# Fitting a nanobody to a charged face of glycogen synthase

How does a protein grip a surface where arginines lie among acidic, aromatic and aliphatic side chains? Burying a charge costs it contact with water, while covering a nonpolar group pays only if the shapes fit. This site on a bacterial glycogen synthase, possibly a single domain of it, poses both problems.

Target sequence: MRDLPDGRIRYYGAVNPAARPGEMAGRRLVREWSPQTSRTRTWHETLDHAGNIRQIRPETKFTGGNKVHYQFDTNRKYIGQW

Starting nanobody: EVQLVESGGGLVQPGGSLTLSCAASGSSSIFDRMAWYRQAPGKKRELVAEIYVDGDKDYMDSVKGRFTISRDNAKNSVYLQMNSLRAEDTAVYYCAADRTTRNGRSTAHWGQGTLVTVSS

Here is the predicted structure of the unmutated complex.
Amino acid sequence: MRDLPDGRIRYYGAVNPAARPGEMAGRRLVREWSPQTSRTRTWHETLDHAGNIRQIRPETKFTGGNKVHYQFDTNRKYIGQW
Amino acid sequence: EVQLVESGGGLVQPGGSLTLSCAASGSSSIFDRMAWYRQAPGKKRELVAEIYVDGDKDYMDSVKGRFTISRDNAKNSVYLQMNSLRAEDTAVYYCAADRTTRNGRSTAHWGQGTLVTVSS
Repeated sequence: MRDLPDGRIRYYGAVNPAARPGEMAGRRLVREWSPQTSRTRTWHETLDHAGNIRQIRPETKFTGGNKVHYQFDTNRKYIGQW
Repeated sequence: EVQLVESGGGLVQPGGSLTLSCAASGSSSIFDRMAWYRQAPGKKRELVAEIYVDGDKDYMDSVKGRFTISRDNAKNSVYLQMNSLRAEDTAVYYCAADRTTRNGRSTAHWGQGTLVTVSS
């Protein structure tokens, strides 16, 4: 659990390791609550072995089926989606 | 060093429209969250709208249906389309952006603000 500067609270799940060896180390669930809106947001982050976020995907259970995968390079620059 | 630069503010009549823009410079790293805040004279700064990298967004109640937030991840930019403007929307509008570092710390960045005046 982390307190953000504006009072939001973010929870990072444990990294679930990738099933196969490769560039990515694993995936974690992230959940965030905002006191300003009283809403909870949830998404998945895919990490490489250096801990860089390489992919973000909305949690489809809460987003009505949005499955877009947002992709980033090792500097967290947006490089596309699928 | 990250800099946020707002543009698009100005004077507009009630019922009019404005588009605010905010561009980040000094880093190509994406922000977890980008947002617009506003502060009217004598009032506390308040969240107007926010948007996350995956497009998930929220608005304060008084602007729902009139304002639309959007972001361009390739340009690392956020926008606020303001329609059906009212006198009570008069304020300095601030762009804010959050980024989580590799160690999980989150830092907030703020622009200098752009004035929106809604008056006859």

Every structure and verdict on binding here is predicted, and none is measured. Numbering runs sequentially along each chain, without an antibody scheme. Target residues are always marked as such, and all others belong to the nanobody, whose binding loops are CDR1, CDR2 and CDR3. Each round modifies the current lead, initially the starting design, and is judged against it.

## Polar contacts across the three loops

Round 1. What happens with R33H + S106F, in CDR1 and CDR3?

Prediction: The modelled interface holds level, and neither replacement is kept. H33 still rests against target R8 but lacks the arginine's salt bridge to target D6. F106 covers target L4 and P5, which serine only grazes. A loss and a gain may be cancelling.

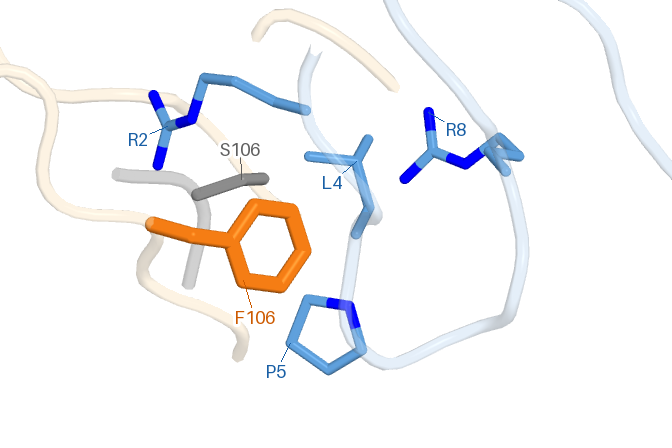
S106F near target R2, L4, P5 and R8, with the old side chain gray, the new one orange and target residues blue. Throughout, dashed lines are the polar contacts of just the one model drawn; the text goes by what most predictions agree on, which may be fewer bonds.

Round 2. How does D58N + T100S, in CDR2 and CDR3, fare?

Prediction: The modelled interface deteriorates, so the starting design stays. N58 remains against target T37 and R39, but a neutral amide cannot keep the salt bridge to that arginine. S100 retains threonine's hydrogen bonds and adds one to target Y12, making the lost charge the likelier cause.

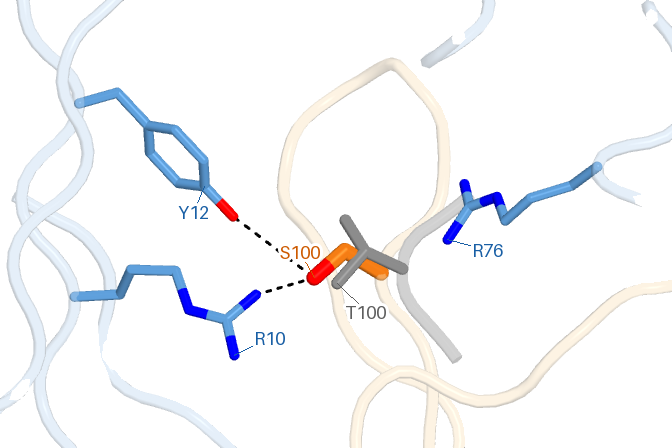
T100S beside target R10, Y12 and R76.

Round 3. What about two glutamines, R33Q + D58Q?

Prediction: The modelled interface deteriorates sharply, and the pair is dropped. Position 33 loses its salt bridge to target D6, and position 58 its bridge to target R39. Both glutamines still touch the target, but that contact and a new bridge from D98 to target R10 apparently cannot compensate.

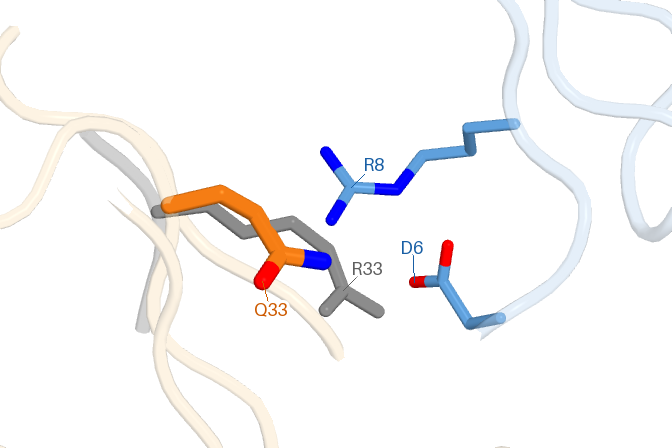
R33Q beside target D6 and R8.

Round 4. What follows from Y52R + G104A, in CDR2 and CDR3?

Prediction: A severe deterioration of the modelled interface rules this variant out. In the current lead, Y52 hydrogen-bonds to target E32 and lies against target R41 and W43, while the G104 backbone bonds to target R2. The variant cannot be placed reliably, so there are no new contacts to interpret.

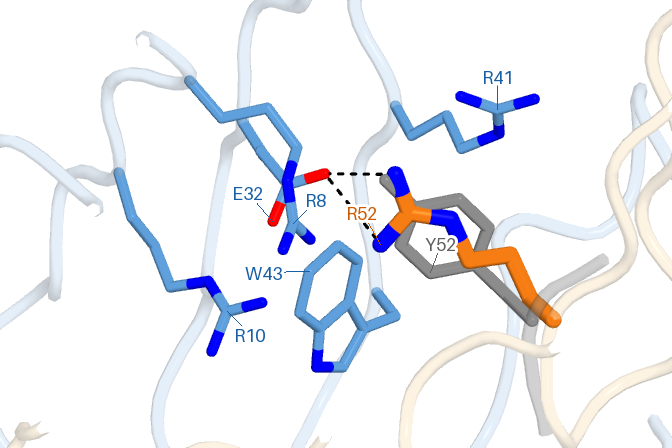
Y52R among target R8, R10, E32, R41 and W43.

## CDR1 and the surface around target R76

Round 5. What does adding a charge with S29D do?

Prediction: The modelled interface deteriorates steeply, and serine stays. Either residue only brushes target N75 and R76, so the contacts do not explain the result. An acid placed near an arginine does not automatically form a salt bridge.

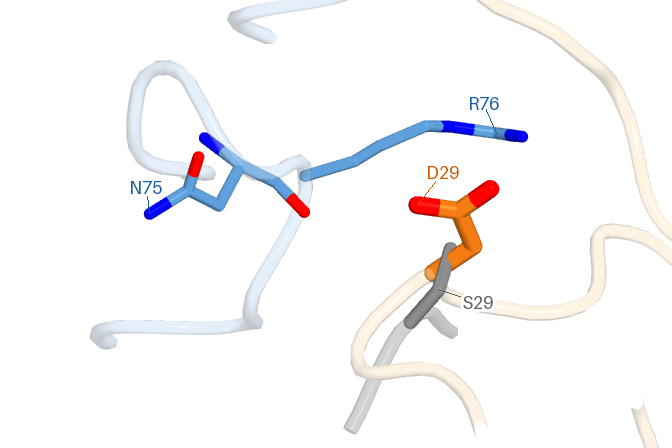
S29D near target N75 and R76.

Round 6. And I30F, one position along?

Prediction: The modelled interface improves, making this the current lead. F30 keeps isoleucine's contacts with target F72 and R76, including the bond between backbones, and also reaches target I53 and I56. Both S29 and the F30 backbone gain a hydrogen bond to target R76. The ring probably fills this hydrophobic patch more fully and settles the loop.

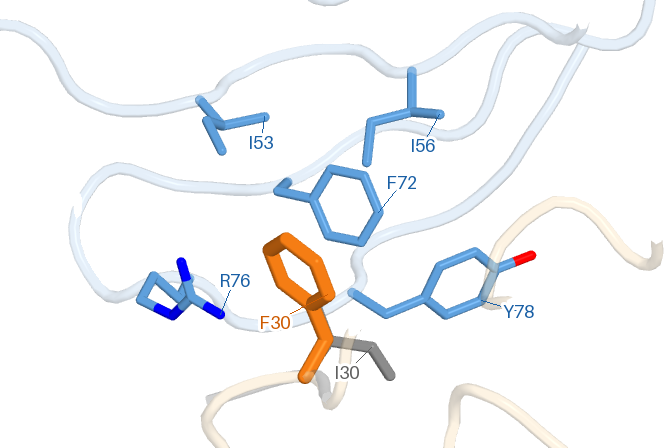
I30F among target I53, I56, F72, R76 and Y78.

Round 7. What if D32E lengthens an acid by one carbon?

Prediction: The modelled interface deteriorates greatly, so aspartate remains. D32 bridges target R10 and R76, whereas glutamate keeps only the latter and approaches the like charge of target E45. The hydrogen bonds just gained by S29 and F30 also vanish. In this setting, the extra reach seems to misplace the charge.

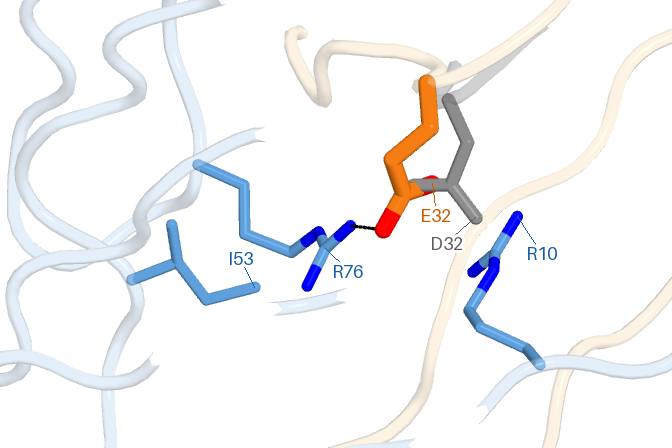
D32E near target R10, I53 and R76.

Round 8. How does T100S behave alone?

Prediction: The modelled interface comes out about even, and the current lead stands. Threonine's hydrogen bonds to target R10 and R76 give way to serine's with target Y12 and E45. The nanobody shifts, and D32 loses its bridge to target R76. This even trade adds to the suspicion of D58N in round 2, although the background differs.

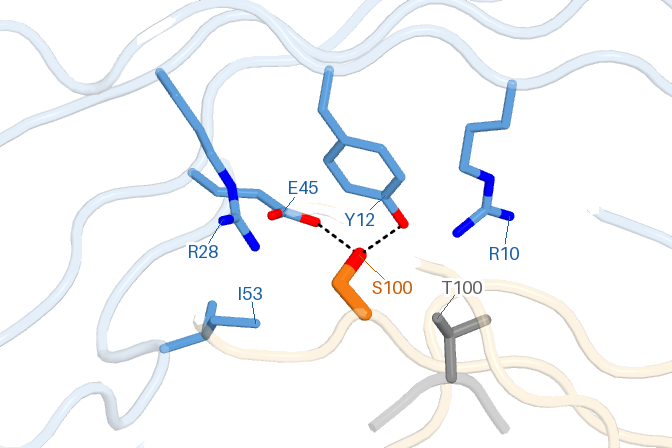
T100S among target R10, Y12, R28, E45 and I53.

## CDR2 and the patch at target L4 and P5

Round 9. Where does F30I + Y52R + S106P take the design?

Prediction: The modelled interface deteriorates heavily, and all three are discarded. I30 gives up target I53 and I56, while P106 adds contact with target L4. R52 turns tyrosine's hydrogen bond with target E32 into a salt bridge, but sits close to target R8, R10 and R41. Repulsion and lost packing plausibly outweigh the gains.

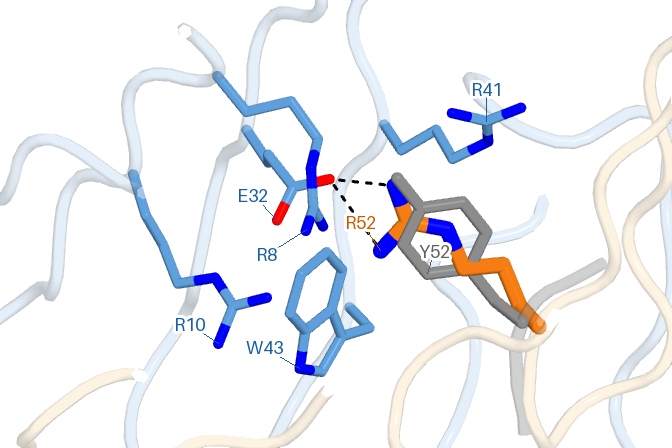
Y52R with target R8, R10, E32, R41 and W43.

Round 10. What comes of D54Y + S106V?

Prediction: This pair improves the modelled interface and joins the current lead. Y54 keeps aspartate's contacts with target P58 and Y70 and extends to target W43 and F62, an aromatic neighbourhood suited to a ring. V106 touches target L4 as well as P5. Either or both may supply the gain, which comes despite D32 losing its bridge to target R76.

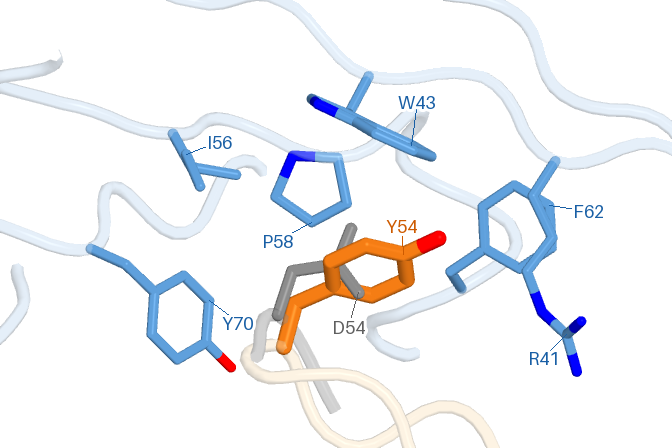
D54Y among target W43, P58, F62 and Y70.

## CDR1, CDR3 and their neighbours

Round 11. How does CDR1 respond to F30W + R33N?

Prediction: The modelled interface deteriorates markedly, and neither is retained. W30 meets the same target residues as phenylalanine, so its bulk finds no new partner. N33 loses the bridge to target D6 and scarcely reaches target R8. That loss, crowding by tryptophan, or both could be responsible.

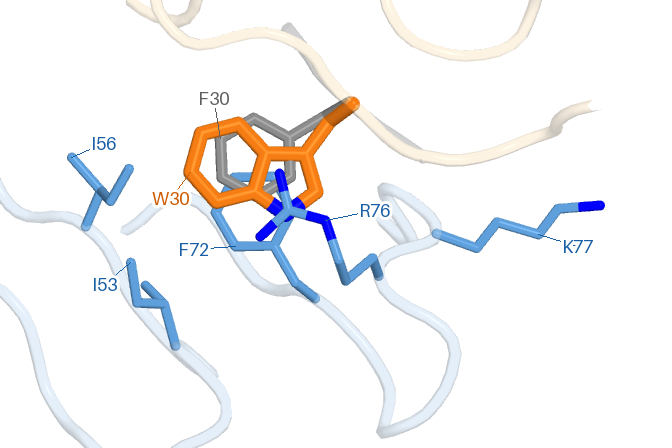
F30W among target I53, I56, F72, R76 and K77.

Round 12. What is the effect of R99P in CDR3?

Prediction: The deterioration of the modelled interface is large, so arginine stays. R99 only skims target R76, and proline makes no lasting contact. Yet hydrogen bonds disappear elsewhere, from F30, Y52 and T100 to target R76, R8 and R10 respectively. Proline restricts the backbone and lacks an amide hydrogen, so it may reshape the loop and disturb its neighbours.

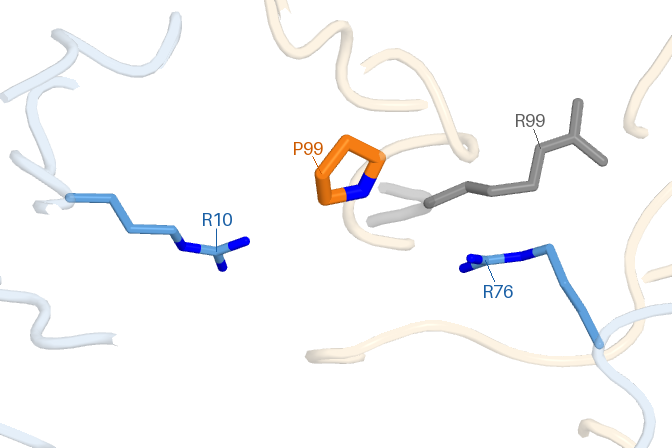
R99P near target R10 and R76.

Round 13. What about F30H + E50L + D98A, one in each loop?

Prediction: The modelled interface deteriorates drastically, leaving the current lead in place. The replacements put a more polar ring at position 30 and remove the acids that pair with target R41 and R8. No dependable binding arrangement emerges, and the three effects cannot be separated.

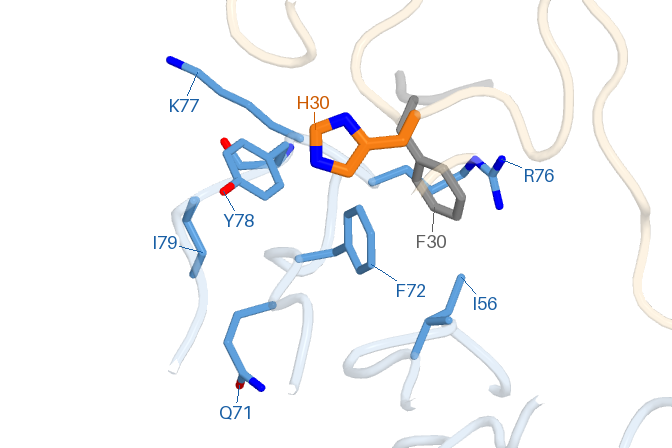
F30H, with the variant overlaid on the earlier design's pose, near target I56, F72 and R76.

Round 14. How does R33I + D58N + R105L compare?

Prediction: These are set aside, as the modelled interface deteriorates sharply. I33 loses the bridge to target D6, and N58 trades its bridge to target R39 for a hydrogen bond to target R41. Target R8 switches partners from D98 to E50. Position 105 hardly meets target R2 in either form, so the lost charge pairs are the likelier explanation.

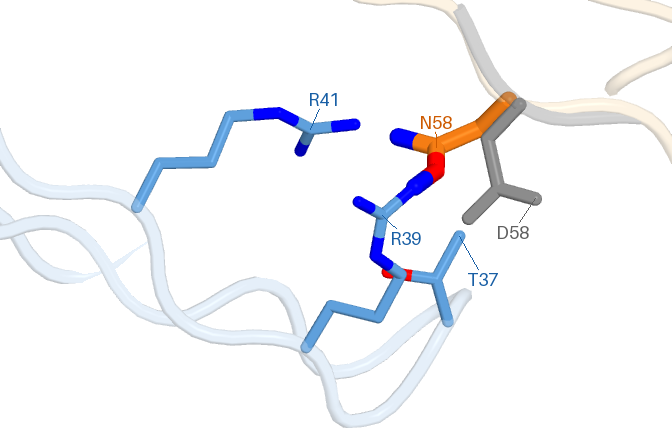
D58N beside target T37, R39 and R41.

Round 15. What results from D32E + T100S + T107I?

Prediction: The modelled interface improves, and all three enter the current lead. The acid at nanobody position 32 moves its bridge from target R10 to target R76, again nearing target E45. S100 keeps the backbone bond to target R76 but loses the bond to target R10. Position 107 has no stable target contact before or after, while G104 gains a backbone bond to target R2.

These contacts do not readily explain the gain. On an earlier lead, D32E alone is strongly unfavorable and T100S is neutral, so context appears to matter. T107I is never tested alone.

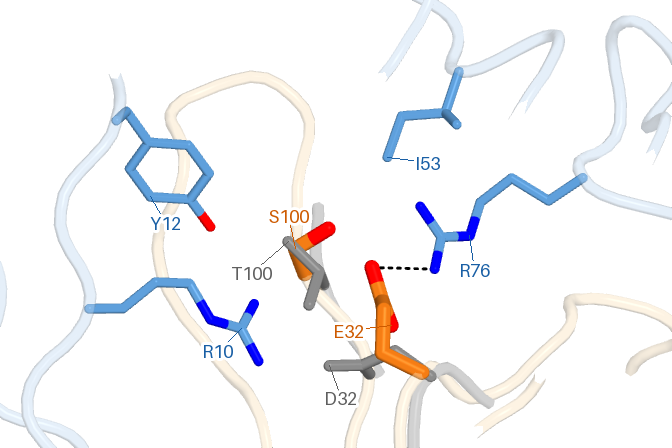
T100S and D32E near target R10, Y12, I53 and R76.

## CDR2 beside target R39 and R41

Round 16. What happens when D56E + S100M + G104A enlarges three residues?

Prediction: The modelled interface deteriorates severely, and none carries forward. D56 bridges target R39 and R41, but E56 holds only the latter. In CDR3, M100 adds packing against target R10 and Y12, while A104 loses glycine's backbone bonds to target R2 and Y12. Added bulk seems a poor exchange for those polar contacts, though no single cause is isolated.

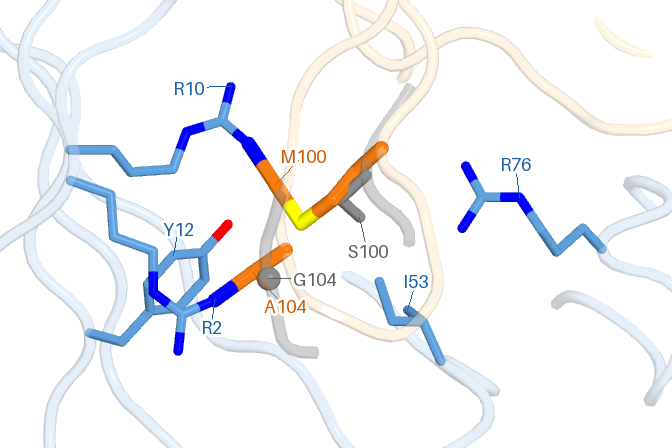
S100M and G104A near target R2, R10, Y12 and R76.

Round 17. And a reversal of charge, D56K?

Prediction: The modelled interface deteriorates by a wide margin, so aspartate stays. Lysine touches target R41 and F62, but both of aspartate's salt bridges go, as does the K57 backbone bond to target R39. A positive side chain between two arginines is the probable difficulty.

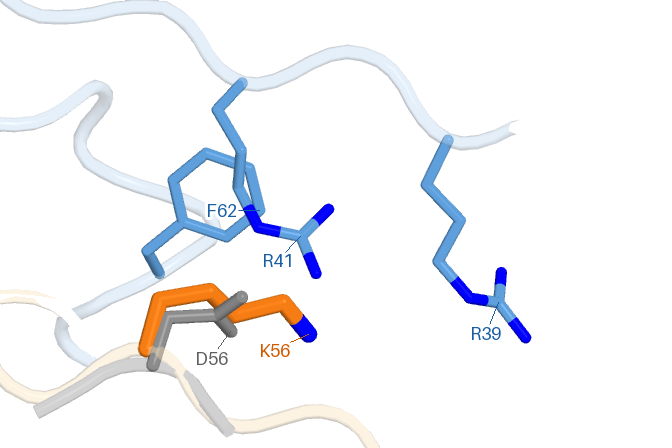
D56K beside target R39, R41 and F62.

Round 18. What does Y52V do?

Prediction: The modelled interface deteriorates, and tyrosine is retained. Valine still touches target R41 but loses the hydrogen bond to target E32 and the packing against target E32 and W43. Together with the arginine variants, this suggests that the position suits a long, uncharged ring with a polar tip.

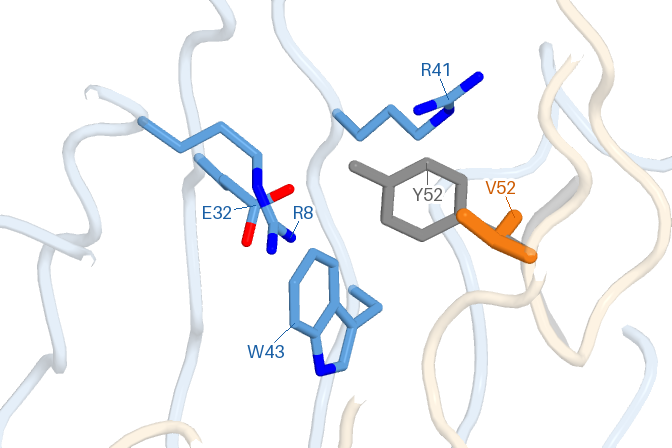
Y52V among target R8, E32, R41 and W43.

## The whole interface

The best design is that of round 15, carrying I30F + D32E + D54Y + T100S + S106V + T107I. Its modelled interface improves greatly on the start and is predicted with confidence.

Final sequence: EVQLVESGGGLVQPGGSLTLSCAASGSSSFFERMAWYRQAPGKKRELVAEIYVYGDKDYMDSVKGRFTISRDNAKNSVYLQMNSLRAEDTAVYYCAADRSTRNGRVIAHWGQGTLVTVSS

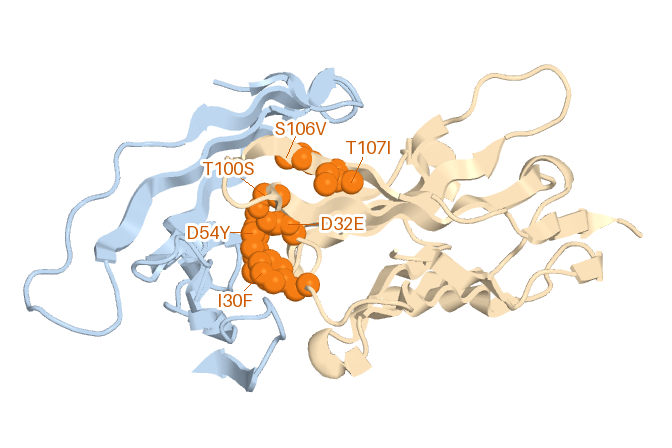
The final complex, with the target pale blue, the nanobody pale orange and side chains that differ from the start as orange spheres.

What, then, does this target want? The predictions favor aromatic rings on its nonpolar patches: phenylalanine at 30 against target I53, I56 and F72, and tyrosine at 52 beside target E32 and W43. They also favor tyrosine at 54 among the target's aromatics and valine at 106 by target L4, though these two are supported only as a pair.

Facing the target's arginines, they favor acids. The case is clearest for D56 and suggestive for D58, both by target R39, while E50 and D98 form salt bridges whose individual worth is untested. Arginine is the safest choice at 33, opposite target D6, although histidine is tolerated alongside S106F. The preferred length of the acid at 32 depends on the surrounding design.

The predictions argue against positive charge at 52 or 56, aspartate at 29 and proline at 99, and they tentatively favor keeping glycine at 104. Positions 29 and 99 carry a further caution: a residue that hardly meets the target can still matter greatly to predicted binding.